Side-chain replacements in a minibinder against Mortierellaceae thioredoxin

The starting design was an 89-residue helical minibinder that set its first and third helices against a mostly loop-built surface of thioredoxin from Mortierellaceae. All structures and effects described here were predicted by models, and none was tested experimentally.

Target sequence: MSPARSFQSSARFLNGQVHDASDDTFQKLISVKETVIVDFHANWCRPCHMLDPIIRDAVKSTSGTTLVRVDVDECPKTAAKYSIASIPAVFALKNGDVAGKFVGALPKNAVKEFVESHATKA

Starting binder sequence: ESSSKLYKAMEYFLFSAMSKFARKIKKVIKSKDPNAKKKARKLLDELDDLIEELEKEIDKSGIKSEEFVESLEDFREYAEKKLNKFLNR

Predicted structure:
């Protein structure tokens, strides 16, 4: 099957990796050199479902970014750490620090601009 | 503006209440408690009470928001589907 781990050093083709976090895996997933786009969501949140394909596409098309999805109902510790009080909430993390965020669903172009503006430059 | 602050306060309140209830559902469904189905049936009743309470808080706030009403309906539908699927196992 796919040796995806051996290909992850090929940044151009491996940009836009999408990970579903747990409270146990979140810290490892954000401990990378690329900007991590974190999408806090829940299954009962209709705006979250509308945002999901938009943010996946933006991250996939933007070098220097990855996507970590956090289900607030599965990851209450992580949601609490970031003081999540409304969803969808999207953070850009650089070297583990919050570089930017937005709350609520945004149009496709606004999401793309957010992701691009925070991407790690080569 | 005071109406914007009230809207965000209500949004936070609704989100917190629905999220707390969703976690309660998850805990019951994932438990190995032999009374889990009985607890799930009680959660269906509690869901009705929760929705009624949240609707009262929206009315008390004076905010006329189709988004708040839609969110409650989406949550009710999600919660009922989740609990009934578990009960039919």

On binder helix 1, F15 lay against target W44, I84, A85 and I87, while binder M18, F75 and Y78 also gathered around W44. Polar contacts flanked this patch. Binder E11 and S19 hydrogen-bonded to target S86 and D73 respectively, binder K26 and K30 formed salt bridges with target E74, and binder E70 and D74 paired with target R46. Each round started from the best design so far, called the parent sequence.

Round 1 made the replacement E11->R, at the helix 1 glutamate that hydrogen-bonded to target S86. Predicted affinity was about the same, and the parent sequence was kept. The arginine rested against S86 without the hydrogen bond, suggesting that neither that bond nor a negative charge was essential here.

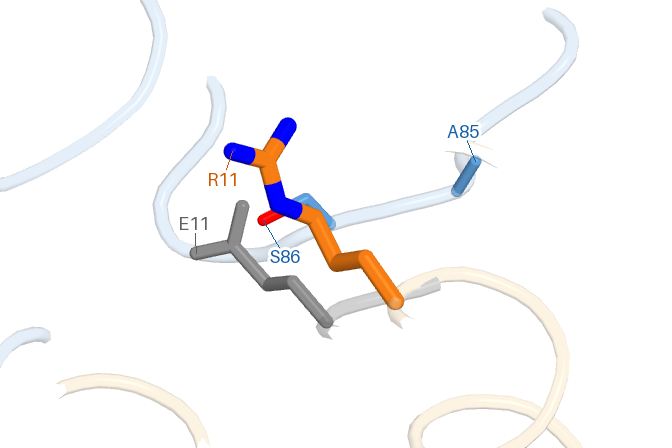
Binder E11->R beside target A85 and S86, with the old side chain in gray, the new one in orange and target residues in blue. The close-ups each come from a single predicted structure, whose polar contacts are dashed; the text goes by what most predictions agree on, which may be fewer bonds.

Round 2 tried F15->R, where the phenylalanine ring touched target W44, I84, A85 and I87. Predicted affinity was lower, and the replacement was dropped. The variant could not be placed reliably on the target, so its contacts were unknown. A charged side chain probably suited this nonpolar patch poorly, since burying a charge means stripping away its water.

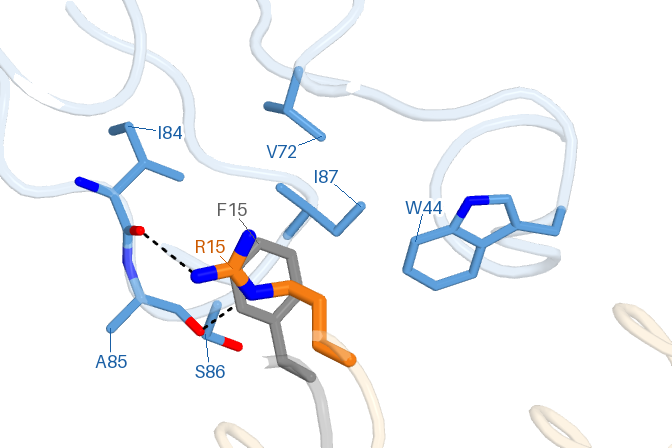
Binder F15->R among target W44, V72 and I84 through I87.

Round 3 combined F15->M + S19->N + R23->Y + F75->R. In the binder, F15 occupied the nonpolar patch, S19 hydrogen-bonded to target D73, R23 grazed target V72, D73 and P76, and F75 leaned on target W44. The combination had lower predicted affinity and was set aside. No dependable binding arrangement emerged. Losing two aromatic rings around W44 was a plausible cause, although no replacement could be singled out.

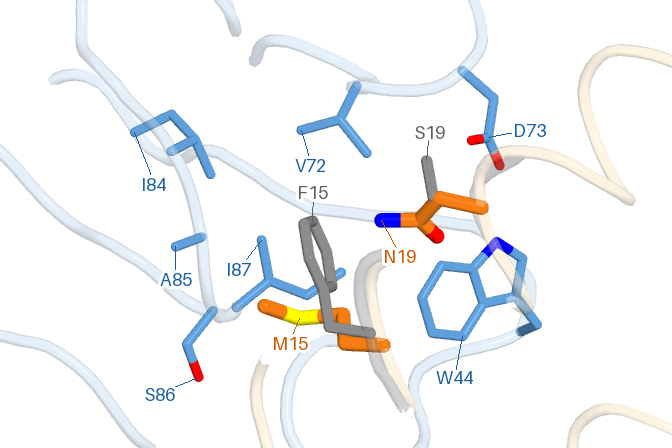
Binder F15->M and S19->N near target W44, D73 and I84 through I87, with the variant laid onto the parent's pose.

In round 4, E11->D shortened the binder side chain that hydrogen-bonded to target S86. Predicted affinity hardly moved, so E11 stayed. The aspartate made a hydrogen bond to S86 too, and the contact apparently tolerated an acid of either length.

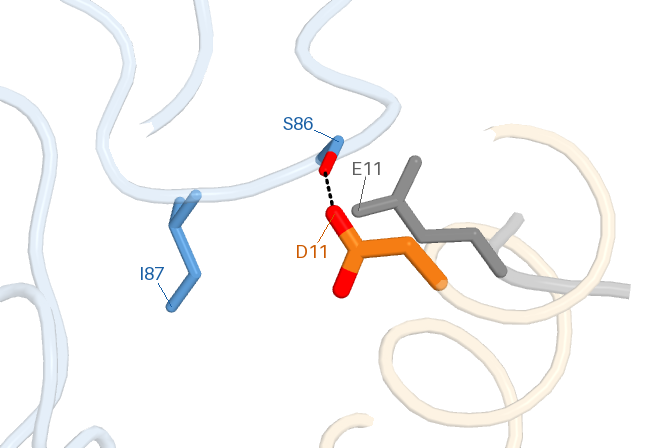
Binder E11->D next to target S86 and I87.

Round 5 introduced Y12->K at a helix 1 tyrosine that lay against target A85. Predicted affinity was higher, and the variant became the parent sequence. The lysine also lay against A85, so the contact alone did not explain the gain. Its hydrocarbon stem may have been enough to cover a small alanine while its charged tip stayed in water.

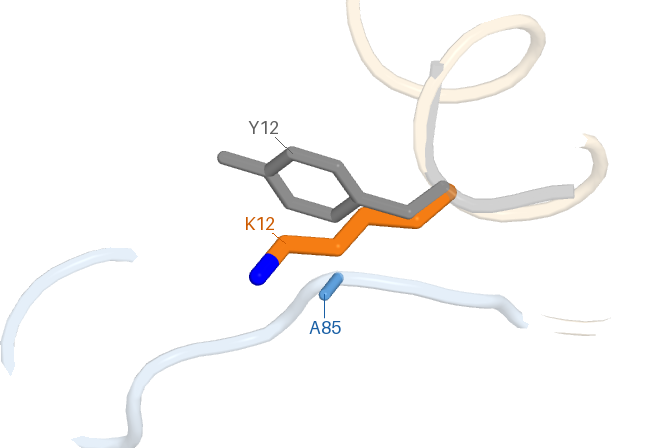
Binder Y12->K beside target A85.

Round 6 tested F15->M + A22->K + K26->Y + F75->H. Binder F15 now touched target W44, V72 and I84 through I87, and A22 only brushed target W44 and D73. Binder K26 formed salt bridges with target D71 and E74, and F75 met target W44. Predicted affinity was far lower, and the parent sequence stood. The modelled complex was too uncertain to read. The set removed charge pairing and altered the nonpolar center at once, and either could have been costly.

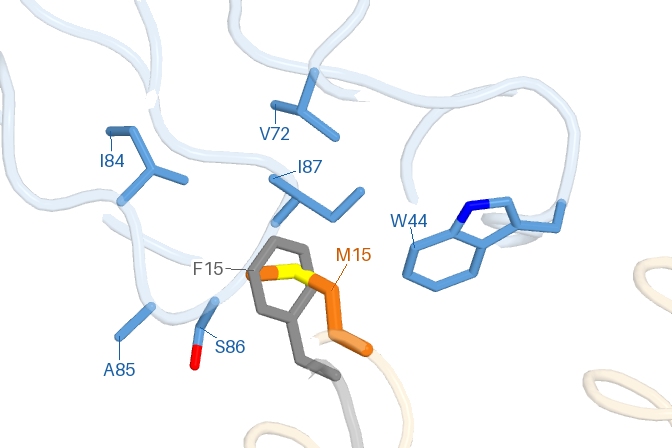
Binder F15->M with target W44, V72 and I84 through I87.

Round 7 brought together E11->H + F15->L + A22->G + D74->N. Binder E11 had bonded to target S86, F15 had filled the nonpolar patch, A22 had skimmed target W44 and D73, and binder D74 had rested on target R46. The variant was discarded with much lower predicted affinity. It had no well-defined position on the target. Leucine offers less surface than phenylalanine and glycine tends to loosen a helix, but these possible causes could not be separated from the other changes.

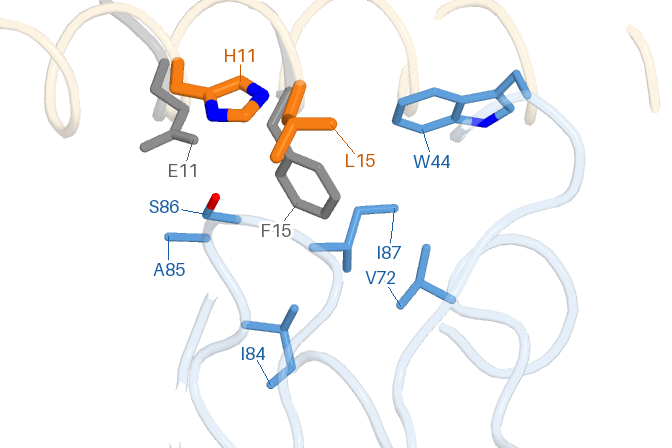
Binder F15->L and E11->H near target W44, V72 and I84 through I87, with the variant superposed on the parent's pose.

Round 8 made K12->Y + R23->W + F75->L + Y78->Q. Binder K12 had contacted target A85 and R23 had contacted target D73, while F75 and Y78 both met target W44, with Y78 also reaching target N43. Predicted affinity again came out far lower, and nothing was carried forward. No trustworthy placement was found even though F15 remained. This hinted that the helix 3 rings mattered too, without isolating them.

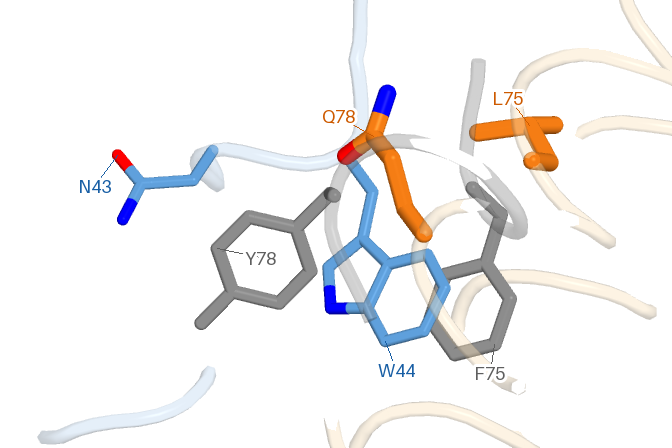
Binder Y78->Q and F75->L beside target N43 and W44.

In round 9, K30->R exchanged the helix 1 lysine that formed a salt bridge with target E74. Predicted affinity was far higher, and R30 entered the parent sequence. The arginine paired with the same glutamate. Its longer reach and flat guanidinium group, which can engage both oxygens of a carboxylate, may have given better geometry, though the unchanged partner left the size of the gain unexplained.

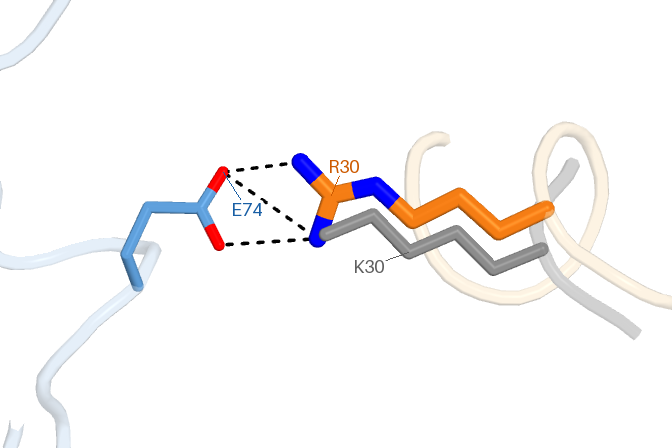
Binder K30->R with target E74.

Round 10 tried A22->S at the helix 1 alanine that lay just within reach of target W44 and D73. The result was lower predicted affinity, so the alanine was retained. The serine hydrogen-bonded to D73, binder R23 gained a hydrogen bond to the backbone of target V72, and binder K26 gained a salt bridge with D73. These additions did not explain the loss, although new polar contacts do not always repay the cost of displacing water.

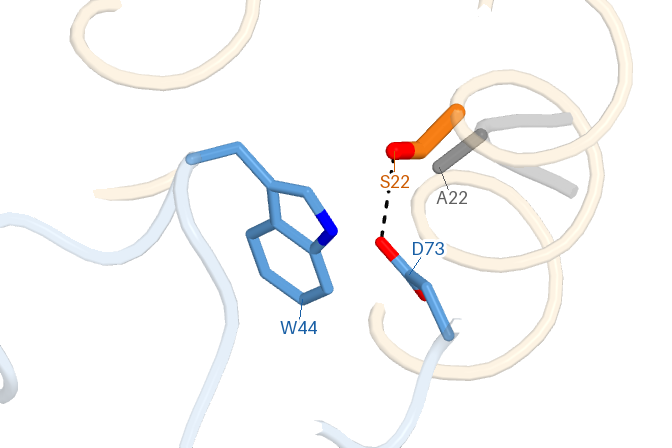
Binder A22->S near target W44 and D73.

Round 11 used K12->Y alone, restoring the starting residue where the lysine touched target A85. Predicted affinity was lower, and K12 remained. The tyrosine still met A85. The result agreed with round 5 and suggested that a bulky ring offered no advantage against this small target side chain.

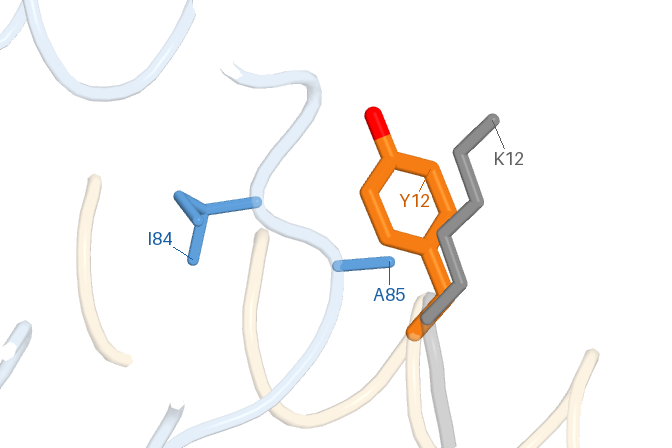
Binder K12->Y beside target I84 and A85.

Round 12 made K12->R at the same contact with target A85. This variant also had lower predicted affinity and was not adopted. Arginine kept both the contact and the positive charge, so charge alone was unlikely to explain the preference for lysine. A slim, flexible side chain may have fitted better than the broad, flat ends of arginine and tyrosine.

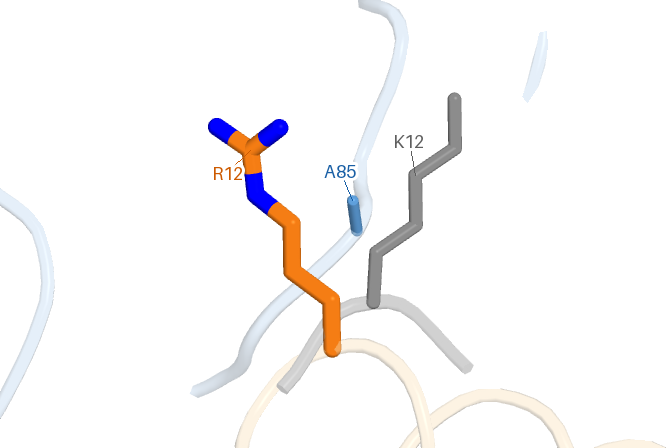
Binder K12->R next to target A85.

Round 13 tested Y7->N, at a helix 1 position with no persistent contact with the target. Predicted affinity was lower, and the tyrosine stayed. The asparagine made no lasting contact either, so the interface offered no explanation. Asparagine is a poor helix former and may have unsettled the helix that carried most of the binding residues.

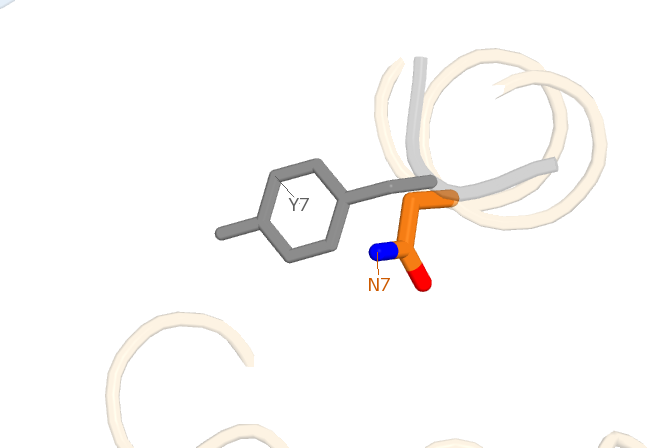
Binder Y7->N, with no target residue near enough to be drawn.

In round 14, R89->Q changed the binder's C-terminal loop residue, which had no regular partner on the target. Predicted affinity was essentially unchanged, as was the parent sequence. The glutamine likewise found no partner, consistent with a chain end that contributed little to the interface.

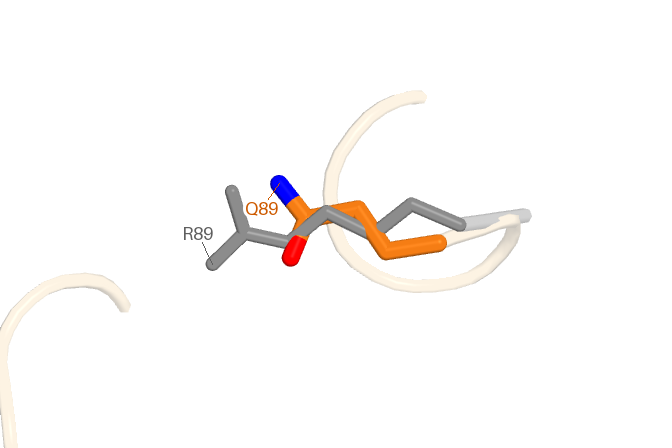
Binder R89->Q, with no target residue within drawing range.

Round 15 combined L6->R + A22->S + L50->F + D59->E. Binder A22 lightly touched target W44 and D73, whereas L6 on helix 1 and L50 and D59 on helix 2 had no stable contact with the target. Predicted affinity was higher, and all four replacements passed into the parent sequence. S22 hydrogen-bonded to D73, and the other three stayed out of the interface. Because A22->S alone had lowered predicted affinity, the gain apparently required one or more of the others, perhaps through an effect on the binder's own packing or surface charge.

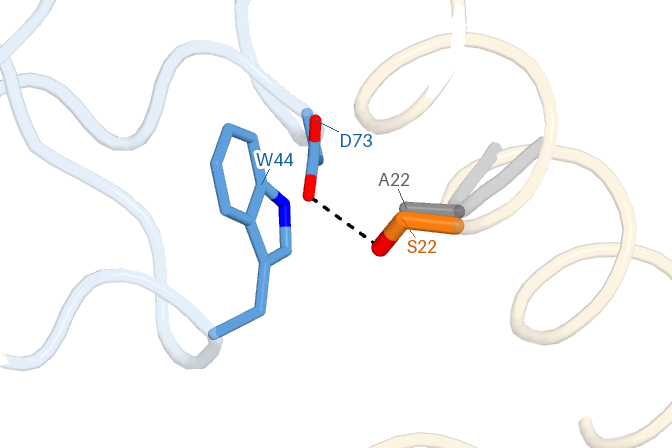
Binder A22->S alongside target W44 and D73.

Round 16 applied K12->Y + S22->A + R30->K + K81->D. Binder K12 touched target A85, S22 bonded to target D73 and R30 paired with target E74, while K81 on helix 3 had no consistent partner. Predicted affinity was much lower, and the set was rejected. Y12 and K30 kept the same partners, A22 lost the hydrogen bond, and D81 remained out of contact. Earlier single replacements had favored K12 and R30, so undoing them probably contributed, but the share of each change was unknown.

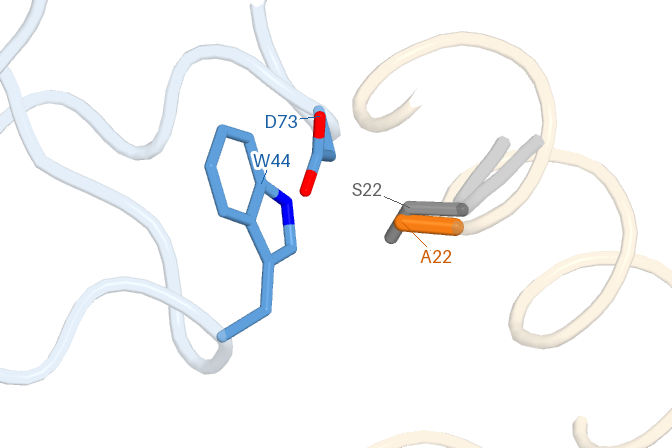
Binder S22->A near target W44 and D73.

Round 17 tried E11->H alone, where the glutamate lay against target S86 and hydrogen-bonded to it. Far lower predicted affinity followed, and E11 was kept. The histidine still bonded to S86, but across the interface binder E77 lost a salt bridge with target R46. Binder R23 gained a bond to the backbone of target V72 and binder K26 a salt bridge with target D73, as in round 10. Since arginine and aspartate had been tolerated in an earlier parent sequence, the cause may have been this wider rearrangement more than the loss of the acid.

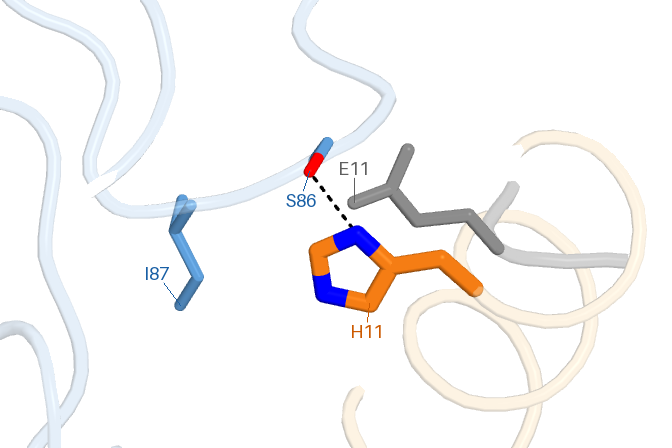
Binder E11->H beside target S86 and I87.

Round 18 made F15->E + R30->M + F75->W + Y78->A. Binder F15 had sat in the nonpolar patch, R30 had paired with target E74, F75 had met target W44, and Y78 had covered target N43 and W44. Predicted affinity was far lower, leaving the parent sequence in place. The variant's position on the target was unresolved. An acid facing nonpolar residues, a lost charge pair and reshaped packing around W44 were all possible contributors.

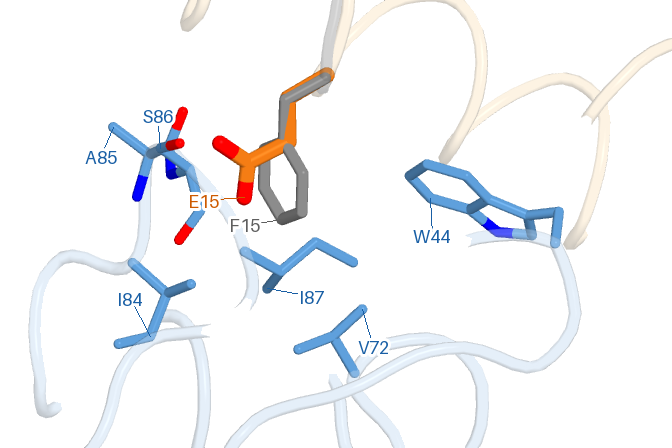
Binder F15->E among target W44, V72 and I84 through I87, with the variant overlaid on the parent's pose.

In round 19, R23->M replaced the helix 1 arginine that rested against target D73. Predicted affinity stayed about level, and the replacement was not taken up. The binder shifted on the target, leaving the methionine in faint contact with target I84. Binder E11 left target S86 for a hydrogen bond to the backbone of target A105, K12 lost target A85, and F15 gained target C45 and P47. The gains and losses may have roughly cancelled.

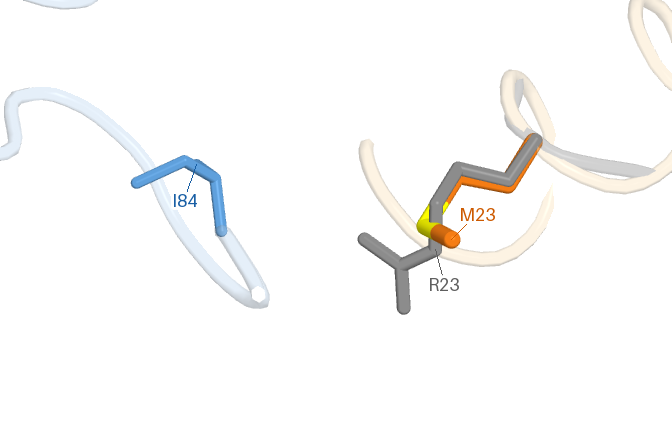
Binder R23->M near target I84, with the parent binder laid onto the new pose.

The best design overall came from round 15 and carried L6->R + Y12->K + A22->S + K30->R + L50->F + D59->E. Its predicted affinity was far higher than that of the starting design, and its interface was modelled with confidence.

Final binder sequence: ESSSKRYKAMEKFLFSAMSKFSRKIKKVIRSKDPNAKKKARKLLDELDDFIEELEKEIEKSGIKSEEFVESLEDFREYAEKKLNKFLNR

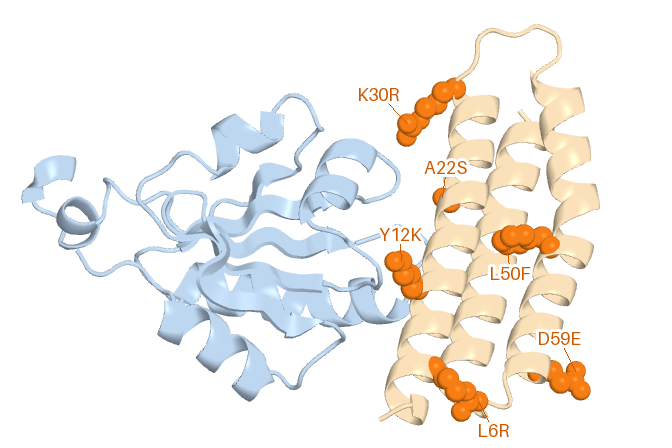
The whole final complex, with the target in pale blue, the binder in pale orange and side chains that differ from the start as orange spheres.

Against this target, the predictions favored a nonpolar, largely aromatic center. Binder F15 lay among target W44, V72 and I84 through I87, with binder M18, F75 and Y78 closing around W44. Every variant that replaced F15, F75 or Y78 had lower predicted affinity, although only F15 was changed alone and M18 was never varied.

Around that center, the favored design matched the target's charges. Binder K26 and R30 faced target D71 and E74, with arginine strongly preferred to lysine at position 30, and binder D74 and E77 faced target R46. Binder S19, S22 and R23 met target D73, but S22 was favored only together with replacements away from the interface. At binder position 12, lysine was preferred to tyrosine or arginine against target A85, while position 11 accepted glutamate, aspartate or arginine beside target S86. The predictions argued against a charge at binder position 15, histidine at 11 and asparagine at 7, and against assuming that an extra hydrogen bond would by itself raise predicted affinity.